The starting design was a nanobody of 120 residues, modelled against the ribosomal silencing factor RsfS from a Bacteroidota bacterium. It sat across a patch of the target's strands, with its loops reaching onto the neighbouring helices.

Target sequence: MSKRAAPAKTALPTAERLALVQEVLASKKVEDILSLDLRSLGYLLCDYFVIGTAESDRQAQAAVDGILTRLKEVEGPLDSYRVEGYEVGQWILLDLGDIIVHVQQPEVRRYYRLEELWGDAKQYPYA

Starting nanobody: QVQLVESGGGLVQPGGSLRLSCAASGFTFFVAIMSWVRQAPGEGFEWVSSIITPNNTRDGDSAKGRFTTSRDDAKNTLYLQMSNLQPEDTGVYYCATEGPSDSGVGLASWGQGTQVTVSS

Structure prediction before any mutation:
């Protein structure tokens, strides 16, 4: 593999962040990964939701930790982010600014059905 | 720390109007499902409405046709516009949030409430 010095780290464009988030979720065995494009709704607060299903609090926590670890490795220190619901782990929200990641256990995913509540957004599953 | 502070309640005559506000902080407001819940004297809690997006609301039977729920995500504020108020609308009105929380999921965080009294 390459031995050259890494270039100075910079924030990824949102599309590349989105792909990285999806890849980490998949690597942690998060299922039913779905992205919602919020830009078409006239919202300027973020660009995307990414929703996935984790079977346990530990899996949900590992997925969120993995996203943060990978983003910090690629971008360097993150300027700001927020995590909600981490300790309980039934629904963890990771707010990256441009992307909001929702990792939900199955009962929570089925009850709230965020993809239906935000059904006017363009949606695409992860392959 | 999640904080929800209701205001705008008061004494009003039947047929009158009030606008309730709920100032929110300590969480990602625009993602949250926000709700109004009320409690009449000596009664249990009654769901009034929920709002997911500015264009996606759910109203309880008591709210249909008379109450309008709205949100201003830039100001982290939830609103309830009440019209044609009647004595049976008397009670304490609470703002609540649904979503991820270190206390669990569901209507996990509530405000202190604001009193609405409809009396001649």
């Amino acid at each position: 593999m390459s031995k050259r010095a890494a270039p100075a780290k910079t924030a990824l464009p949102t599309a590349e962040r989105l792909a990285l988030v999806q890849e980490v979720l998949a690597s942690k065995k998060v299922e039913d990964i779905l992205s919602l494009d919020l830009r078409s709704l006239g919202y300027l607060l973020c660009d995307y939701f990414v929703i996935g299903t984790a079977e346990s609090d530990r899996q949900a926590q590992a997925a969120v930790d993995g996203i943060l670890t990978r983003l910090k490795e690629v971008e360097g220190p993150l300027d700001s982010y927020r995590v909600e619901g981490y300790e309980v782990g039934q629904w963890i929200l990771l707010d990256l600014g441009d992307i909001i990641v929702h990792v939900q256990q199955p009962e929570v995913r089925r009850y709230y059905r965020l993809e239906e509540l935000w059904g006017d957004a363009k949606q695409y599953p992860y392959a | 720390q999640v904080q929800l502070v209701e205001s705008g309640g008061g004494l009003v005559q039947p047929g009158g109007s009030l606008r309730l506000s709920c100032a929110a902080s300590g969480f990602t407001f625009f993602v949250a499902i926000m709700s109004w819940v009320r409690q009449a004297p000596g009664e249990g809690f009654e769901w009034v409405s929920s709002i997911i997006t500015p264009n996606n609301t759910r109203d309880g039977d008591s709210a249909k046709g008379r109450f309008t729920t709205s949100r201003d995500d830039a100001k982290n504020t939830l609103y309830l516009q009440m019209s044609n108020l009647q004595p049976e609308d008397t009670g304490v009105y609470y703002c609540a949030t649904e979503g991820p929380s270190d206390s669990g999921v569901g209507l996990a965080s509530w405000g202190q409430g604001t009193q609405v009294t409809v009396s001649s």

Residues are numbered sequentially along each chain, not by an antibody scheme. Every structure and binding effect described here was computed, and none was measured.

In the nanobody's CDR1, Phe27 and Thr28 made hydrogen bonds with the target's Arg82, Glu84 and Asp95, while Phe30 and Val31 covered a hydrophobic patch around its Phe49 and Ile100. CDR2 lay against the target's Leu117 and Trp118, and CDR3 against its Trp91 and Tyr112. Each mutant was compared with its parent, the best design up to that point.

## Mutant 1: G99D/P100I

G99D/P100I, in CDR3, was predicted to bind far worse than the parent. Pro100 had rested on the target's Glu84, Trp91 and Leu93, with Gly99 just grazing Trp91. The mutant could not be placed reliably on the target. Glycine allows unusual backbone angles and proline restricts them, so replacing both may have reshaped the loop, though neither mutation was tested alone.

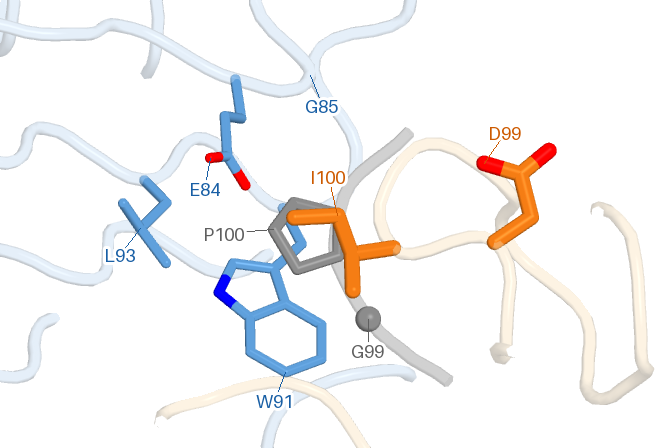
G99D/P100I near the target's Glu84, Trp91 and Leu93, with old side chains in gray, new ones in orange and target residues in blue. These views use one predicted model apiece and draw its polar contacts as dashes; the description keeps to bonds found in a majority of the models.

## Mutant 2: F30L

F30L, in CDR1, scored about level with the parent and was not kept. The phenylalanine had touched the target's Leu45, Cys46, Phe49 and Ile100, whereas leucine held on to Phe49 alone. Giving up that packing at no apparent cost suggested that the ring contributed little overall.

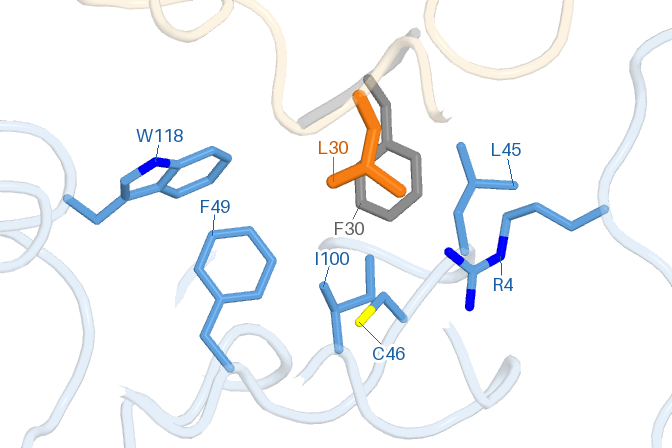
F30L beside the target's Leu45, Cys46, Phe49 and Ile100.

## Mutant 3: F30I

F30I also left predicted binding essentially unchanged. Isoleucine kept the contact with the target's Ile100 and reached its Tyr43, but let go of Leu45, Cys46 and Phe49. Elsewhere, the nanobody's Val105 slipped off the target's Trp91. Position 30 seemed indifferent to the shape of a large hydrophobic side chain, and the starting design remained the parent.

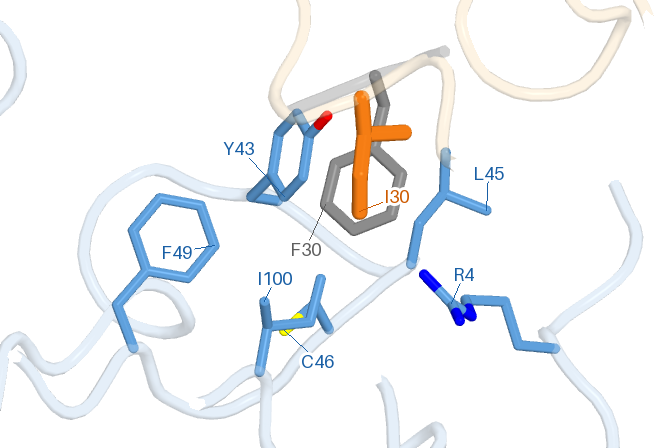
F30I with the target's Tyr43, Leu45, Cys46, Phe49 and Ile100.

## Mutant 4: E98V/S101V

The CDR3 pair E98V/S101V was expected to hurt binding badly. Glu98 had leaned on the target's Tyr112, and Ser101 had only brushed its Gly85 and Val88. With valine at both positions, no dependable binding pose emerged. Two branched, nonpolar residues may have suited this loop poorly, but their effects could not be separated.

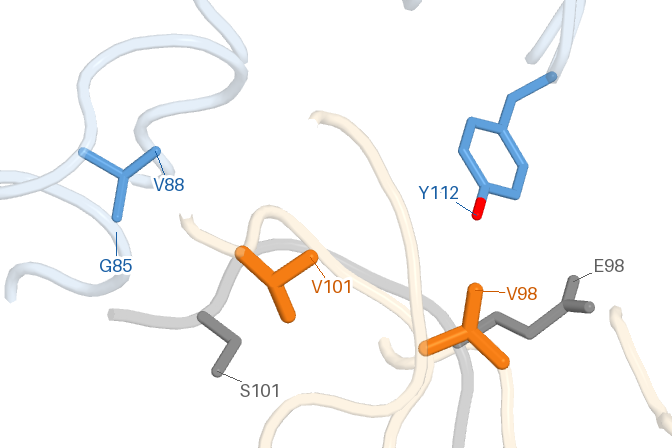
E98V/S101V near the target's Gly85, Val88 and Tyr112.

## Mutant 5: F27W/S103T

F27W/S103T scored far below the parent. In CDR1, Phe27 had hydrogen-bonded through its backbone to the target's Arg82, and in CDR3, Ser103 had made glancing contact with its Val88. The mutant's position on the target was too uncertain to read new contacts. Tryptophan can make the same backbone bond, so any harm from it probably came through its bulk, and the threonine may also have played a part.

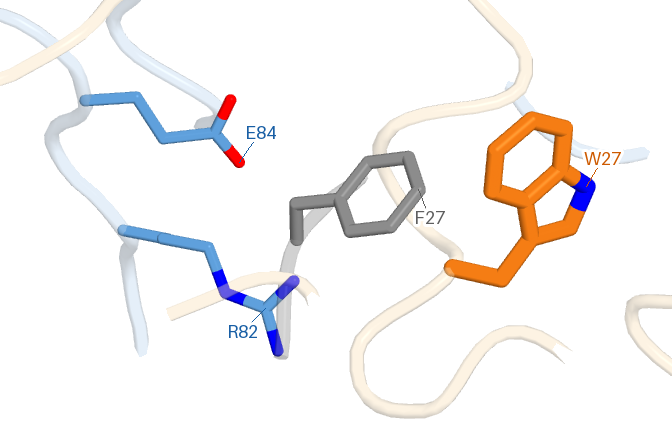
F27W, with the mutant laid onto the parent's pose, near the target's Arg82 and Glu84.

## Mutant 6: F30A/N55S

F30A/N55S was predicted to strengthen binding, and it became the new parent. Alanine gave up the phenylalanine's packing on the hydrophobic patch, and position 55, in CDR2, made no lasting contact as either asparagine or serine. The nanobody's Ile33 gained the target's Trp118, while its Phe27 and Thr28 lost their hydrogen bonds to Arg82 and Glu84.

These contacts did not readily explain the gain. A small residue at position 30 may have let CDR1 settle differently, in a way leucine and isoleucine did not, but the credit belonged to the pair.

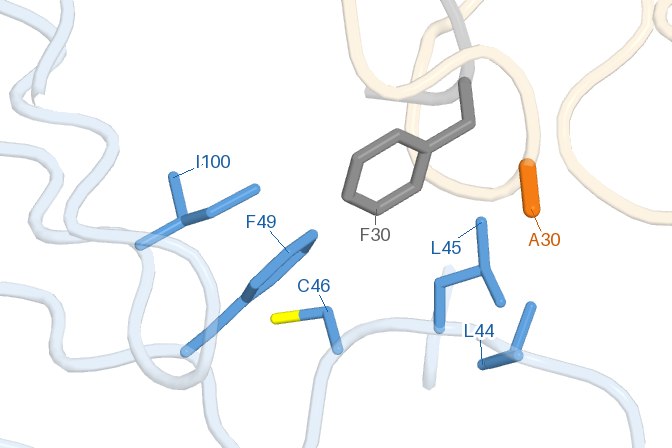
F30A beside the target's Leu45, Cys46, Phe49 and Ile100.

## Mutant 7: F27Y

F27Y was predicted to weaken binding sharply. In this parent, Phe27 only skimmed the target's Arg82, yet adding a hydroxyl left the nanobody without a credible pose. So faint a contact could not account for that. Since the tryptophan mutant had also fared poorly, one possibility is that phenylalanine supported the shape of CDR1 in a way that larger, more polar rings could not.

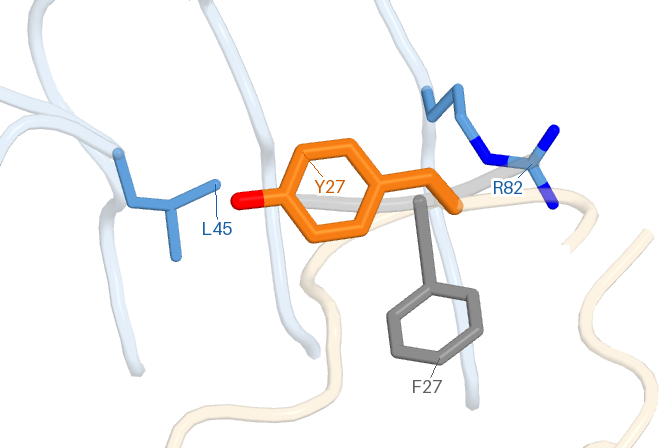
F27Y near the target's Leu45 and Arg82.

## Mutant 8: N56V

With N56V, in CDR2, the design scored well below the parent. Asn56 had hydrogen-bonded to the backbone of the target's Leu117, which valine hardly reached. The nanobody's Pro54 picked up the target's Tyr43, but its Ile33 lost Trp118 and its Pro100 lost Leu93. An exposed backbone group favors a polar partner, and the asparagine's bond probably helped hold the wider interface in register.

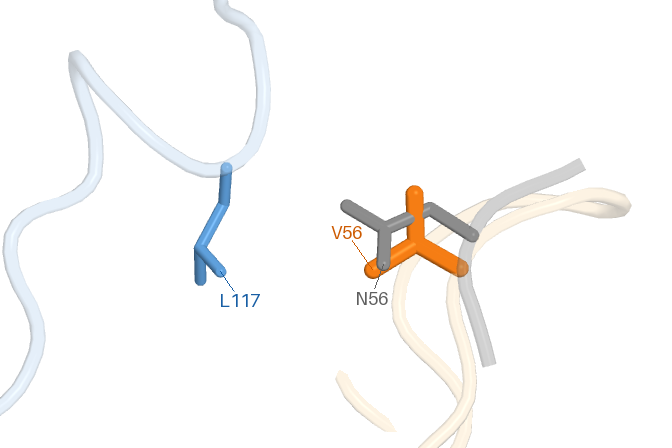
N56V next to the target's Leu117.

## Mutant 9: V31I/V105Y

V31I/V105Y was predicted to bind better, and both mutations were carried forward. In CDR3, Val105 had touched the target's Trp91, Val108 and Tyr112. Tyrosine kept those contacts, extended to Tyr111 and Glu107, and hydrogen-bonded to the glutamate. The nanobody's Ile33 also gained contact with Tyr112. In CDR1, Val31 had met the target's Phe49 and Ile100, while isoleucine met only Phe49.

The tyrosine looked the likelier source of the gain, since a broad ring with a polar tip suits an aromatic surface with an acidic edge. This mutant alone could not establish that.

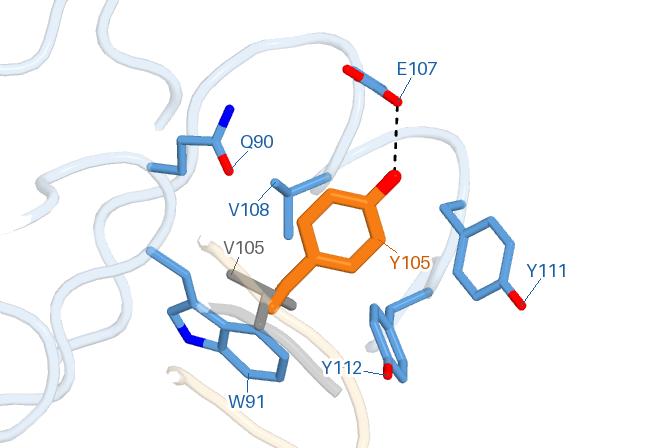
V105Y among the target's Trp91, Glu107, Val108, Tyr111 and Tyr112.

## Mutant 10: I33V/S103Y

I33V/S103Y was expected to hurt binding considerably. In CDR1, Ile33 had bridged the target's Tyr112 and Trp118, and the shorter valine reached only Trp118. Position 103, in CDR3, brushed the target's Gln90 whether it held serine or tyrosine. Losing the bridge was a plausible cause, although the bulky tyrosine may have carried a cost of its own.

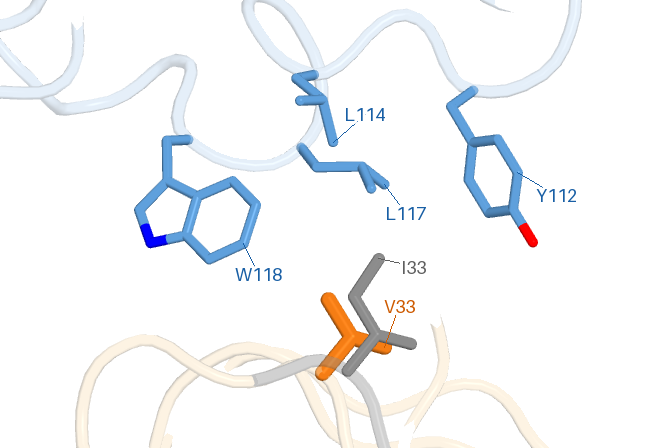
I33V facing the target's Tyr112, Leu114, Leu117 and Trp118.

## Mutant 11: I33Y

I33Y on its own was predicted to bind much worse. Tyrosine kept the target's Tyr112 but traded Trp118 for Leu117. Both the smaller and the larger replacement had thus lost one side of the bridge, which suggested that isoleucine was about the right size for the space between these aromatic rings.

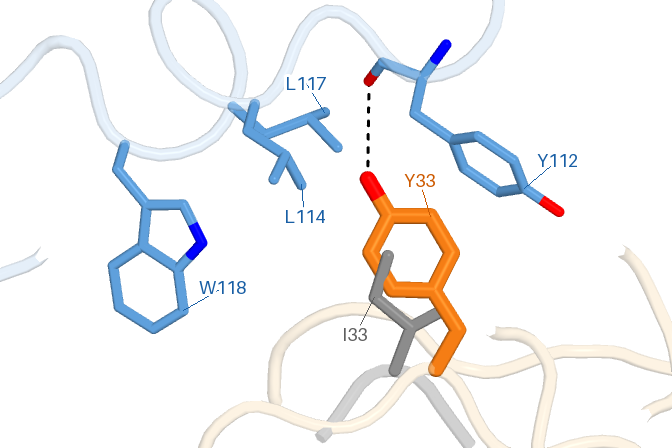
I33Y facing the target's Tyr112, Leu114, Leu117 and Trp118.

## Mutant 12: Y105M

Y105M fell far below the parent in predicted binding. Tyr105 had spread over the target's Trp91, Val108, Tyr111 and Tyr112 and bonded to Glu107, whereas the methionine mutant had no well-defined pose. Methionine is hydrophobic but flexible, with neither a flat ring nor a hydroxyl. Valine had also held a pose here, so this site may prefer a compact or rigid side chain to a floppy one.

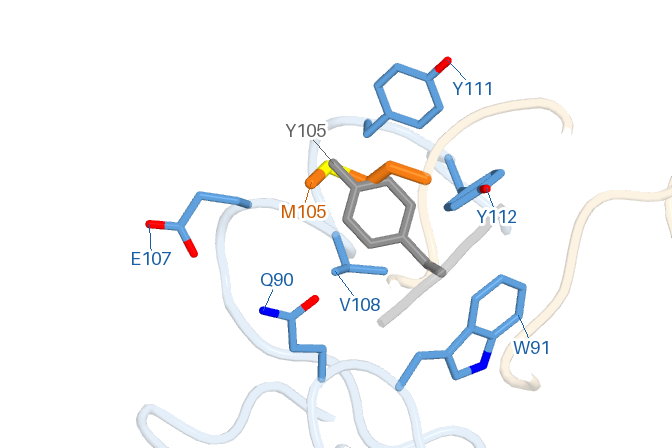
Y105M among the target's Trp91, Glu107, Val108, Tyr111 and Tyr112.

## Mutant 13: P54F/G106I

For P54F/G106I, the prediction was much weaker binding. In this parent, Pro54 of CDR2 lay against the target's Tyr43, and Gly106 of CDR3 lightly touched its Tyr112. The mutant could not be docked with any certainty. As in the first mutant, a proline and a glycine had been replaced together, and either the altered backbones or the added bulk could have been responsible.

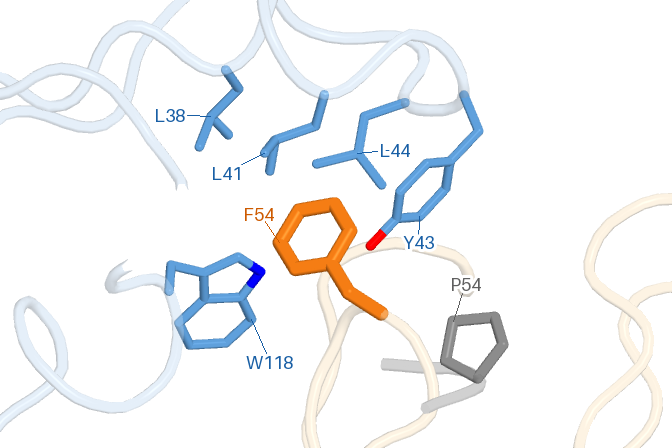
P54F, with the mutant laid onto the parent's pose, near the target's Leu38, Tyr43 and Trp118.

## Mutant 14: A32R

A32R, in CDR1, was expected to help binding and gave the next parent. Alanine had made no consistent contact with the target. Arginine formed a salt bridge with its Glu84 and packed against its Leu93. Both parts of the side chain seemed to be useful, with the charged tip meeting an acid and the long stem covering a hydrophobic neighbour.

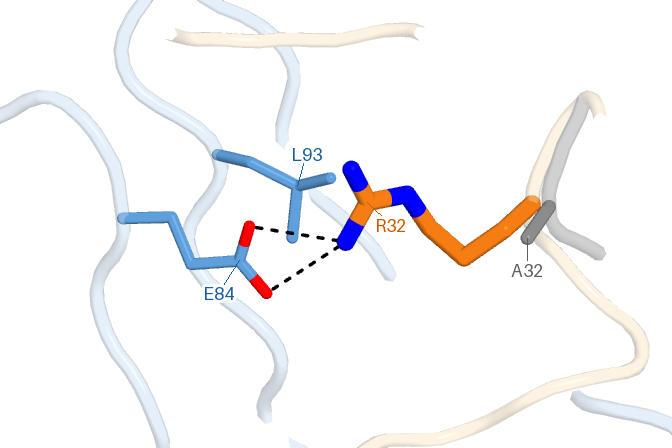
A32R with the target's Glu84 and Leu93.

## Mutant 15: I31V

I31V, which restored the original CDR1 residue, scored above the parent and was kept. By this stage, Ile31 touched the target's Cys46, Phe49 and Ile100. Valine retained them all and added Tyr43, perhaps because the smaller side chain let the loop sit closer. This supported the idea that Tyr105 had driven the gain from V31I/V105Y, although Arg32 had since changed the surroundings.

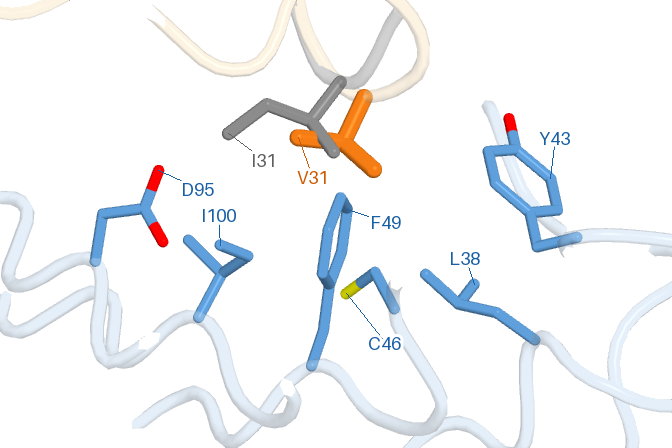
I31V among the target's Tyr43, Cys46, Phe49 and Ile100.

## What the target wants

The last mutant was the best overall. It differed from the starting design by F30A/A32R/N55S/V105Y and was predicted to bind far better, with a confidently modelled interface.

Final nanobody: QVQLVESGGGLVQPGGSLRLSCAASGFTFAVRIMSWVRQAPGEGFEWVSSIITPSNTRDGDSAKGRFTTSRDDAKNTLYLQMSNLQPEDTGVYYCATEGPSDSGYGLASWGQGTQVTVSS

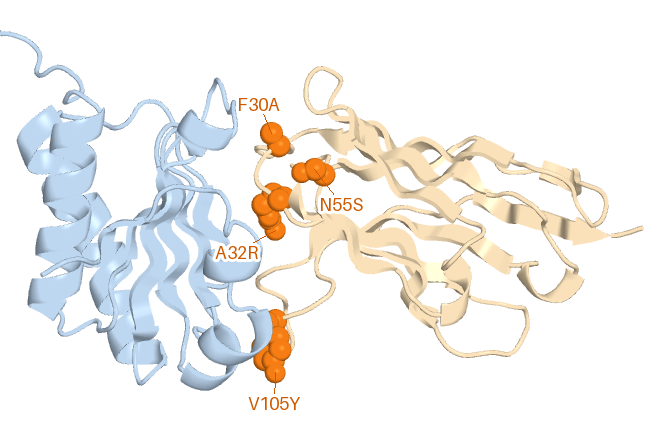
The final complex, with the target in pale blue, the nanobody in pale orange and the side chains that differ from the start as orange spheres.

The predictions favored a binder that covered the target's hydrophobic surfaces with closely fitted side chains. Tyrosine at nanobody position 105 suited the cluster of Trp91, Val108, Tyr111 and Tyr112, even though its bond to Glu107 was absent from the final model. Isoleucine at 33 spanned the target's Tyr112 and Trp118, and valine at 31 fitted the patch around its Phe49 and Ile100. Position 30 needed no large side chain, and alanine there was favored in combination with serine at 55.

The polar positions called for specific partners: arginine at 32 for the target's Glu84, and asparagine at 56 for the backbone of its Leu117. In the final model, the nanobody's Thr28 and Glu98 also hydrogen-bonded to the target's Asp95 and Tyr112, and its Pro100 lay on Trp91 and Leu93.

The predictions argued against larger rings at nanobody position 27, resizing Ile33, a nonpolar residue at 56 and methionine at 105. They also disfavored putting bulkier residues in place of the loop glycines and prolines or the CDR3 serines, though that evidence came only from paired mutations.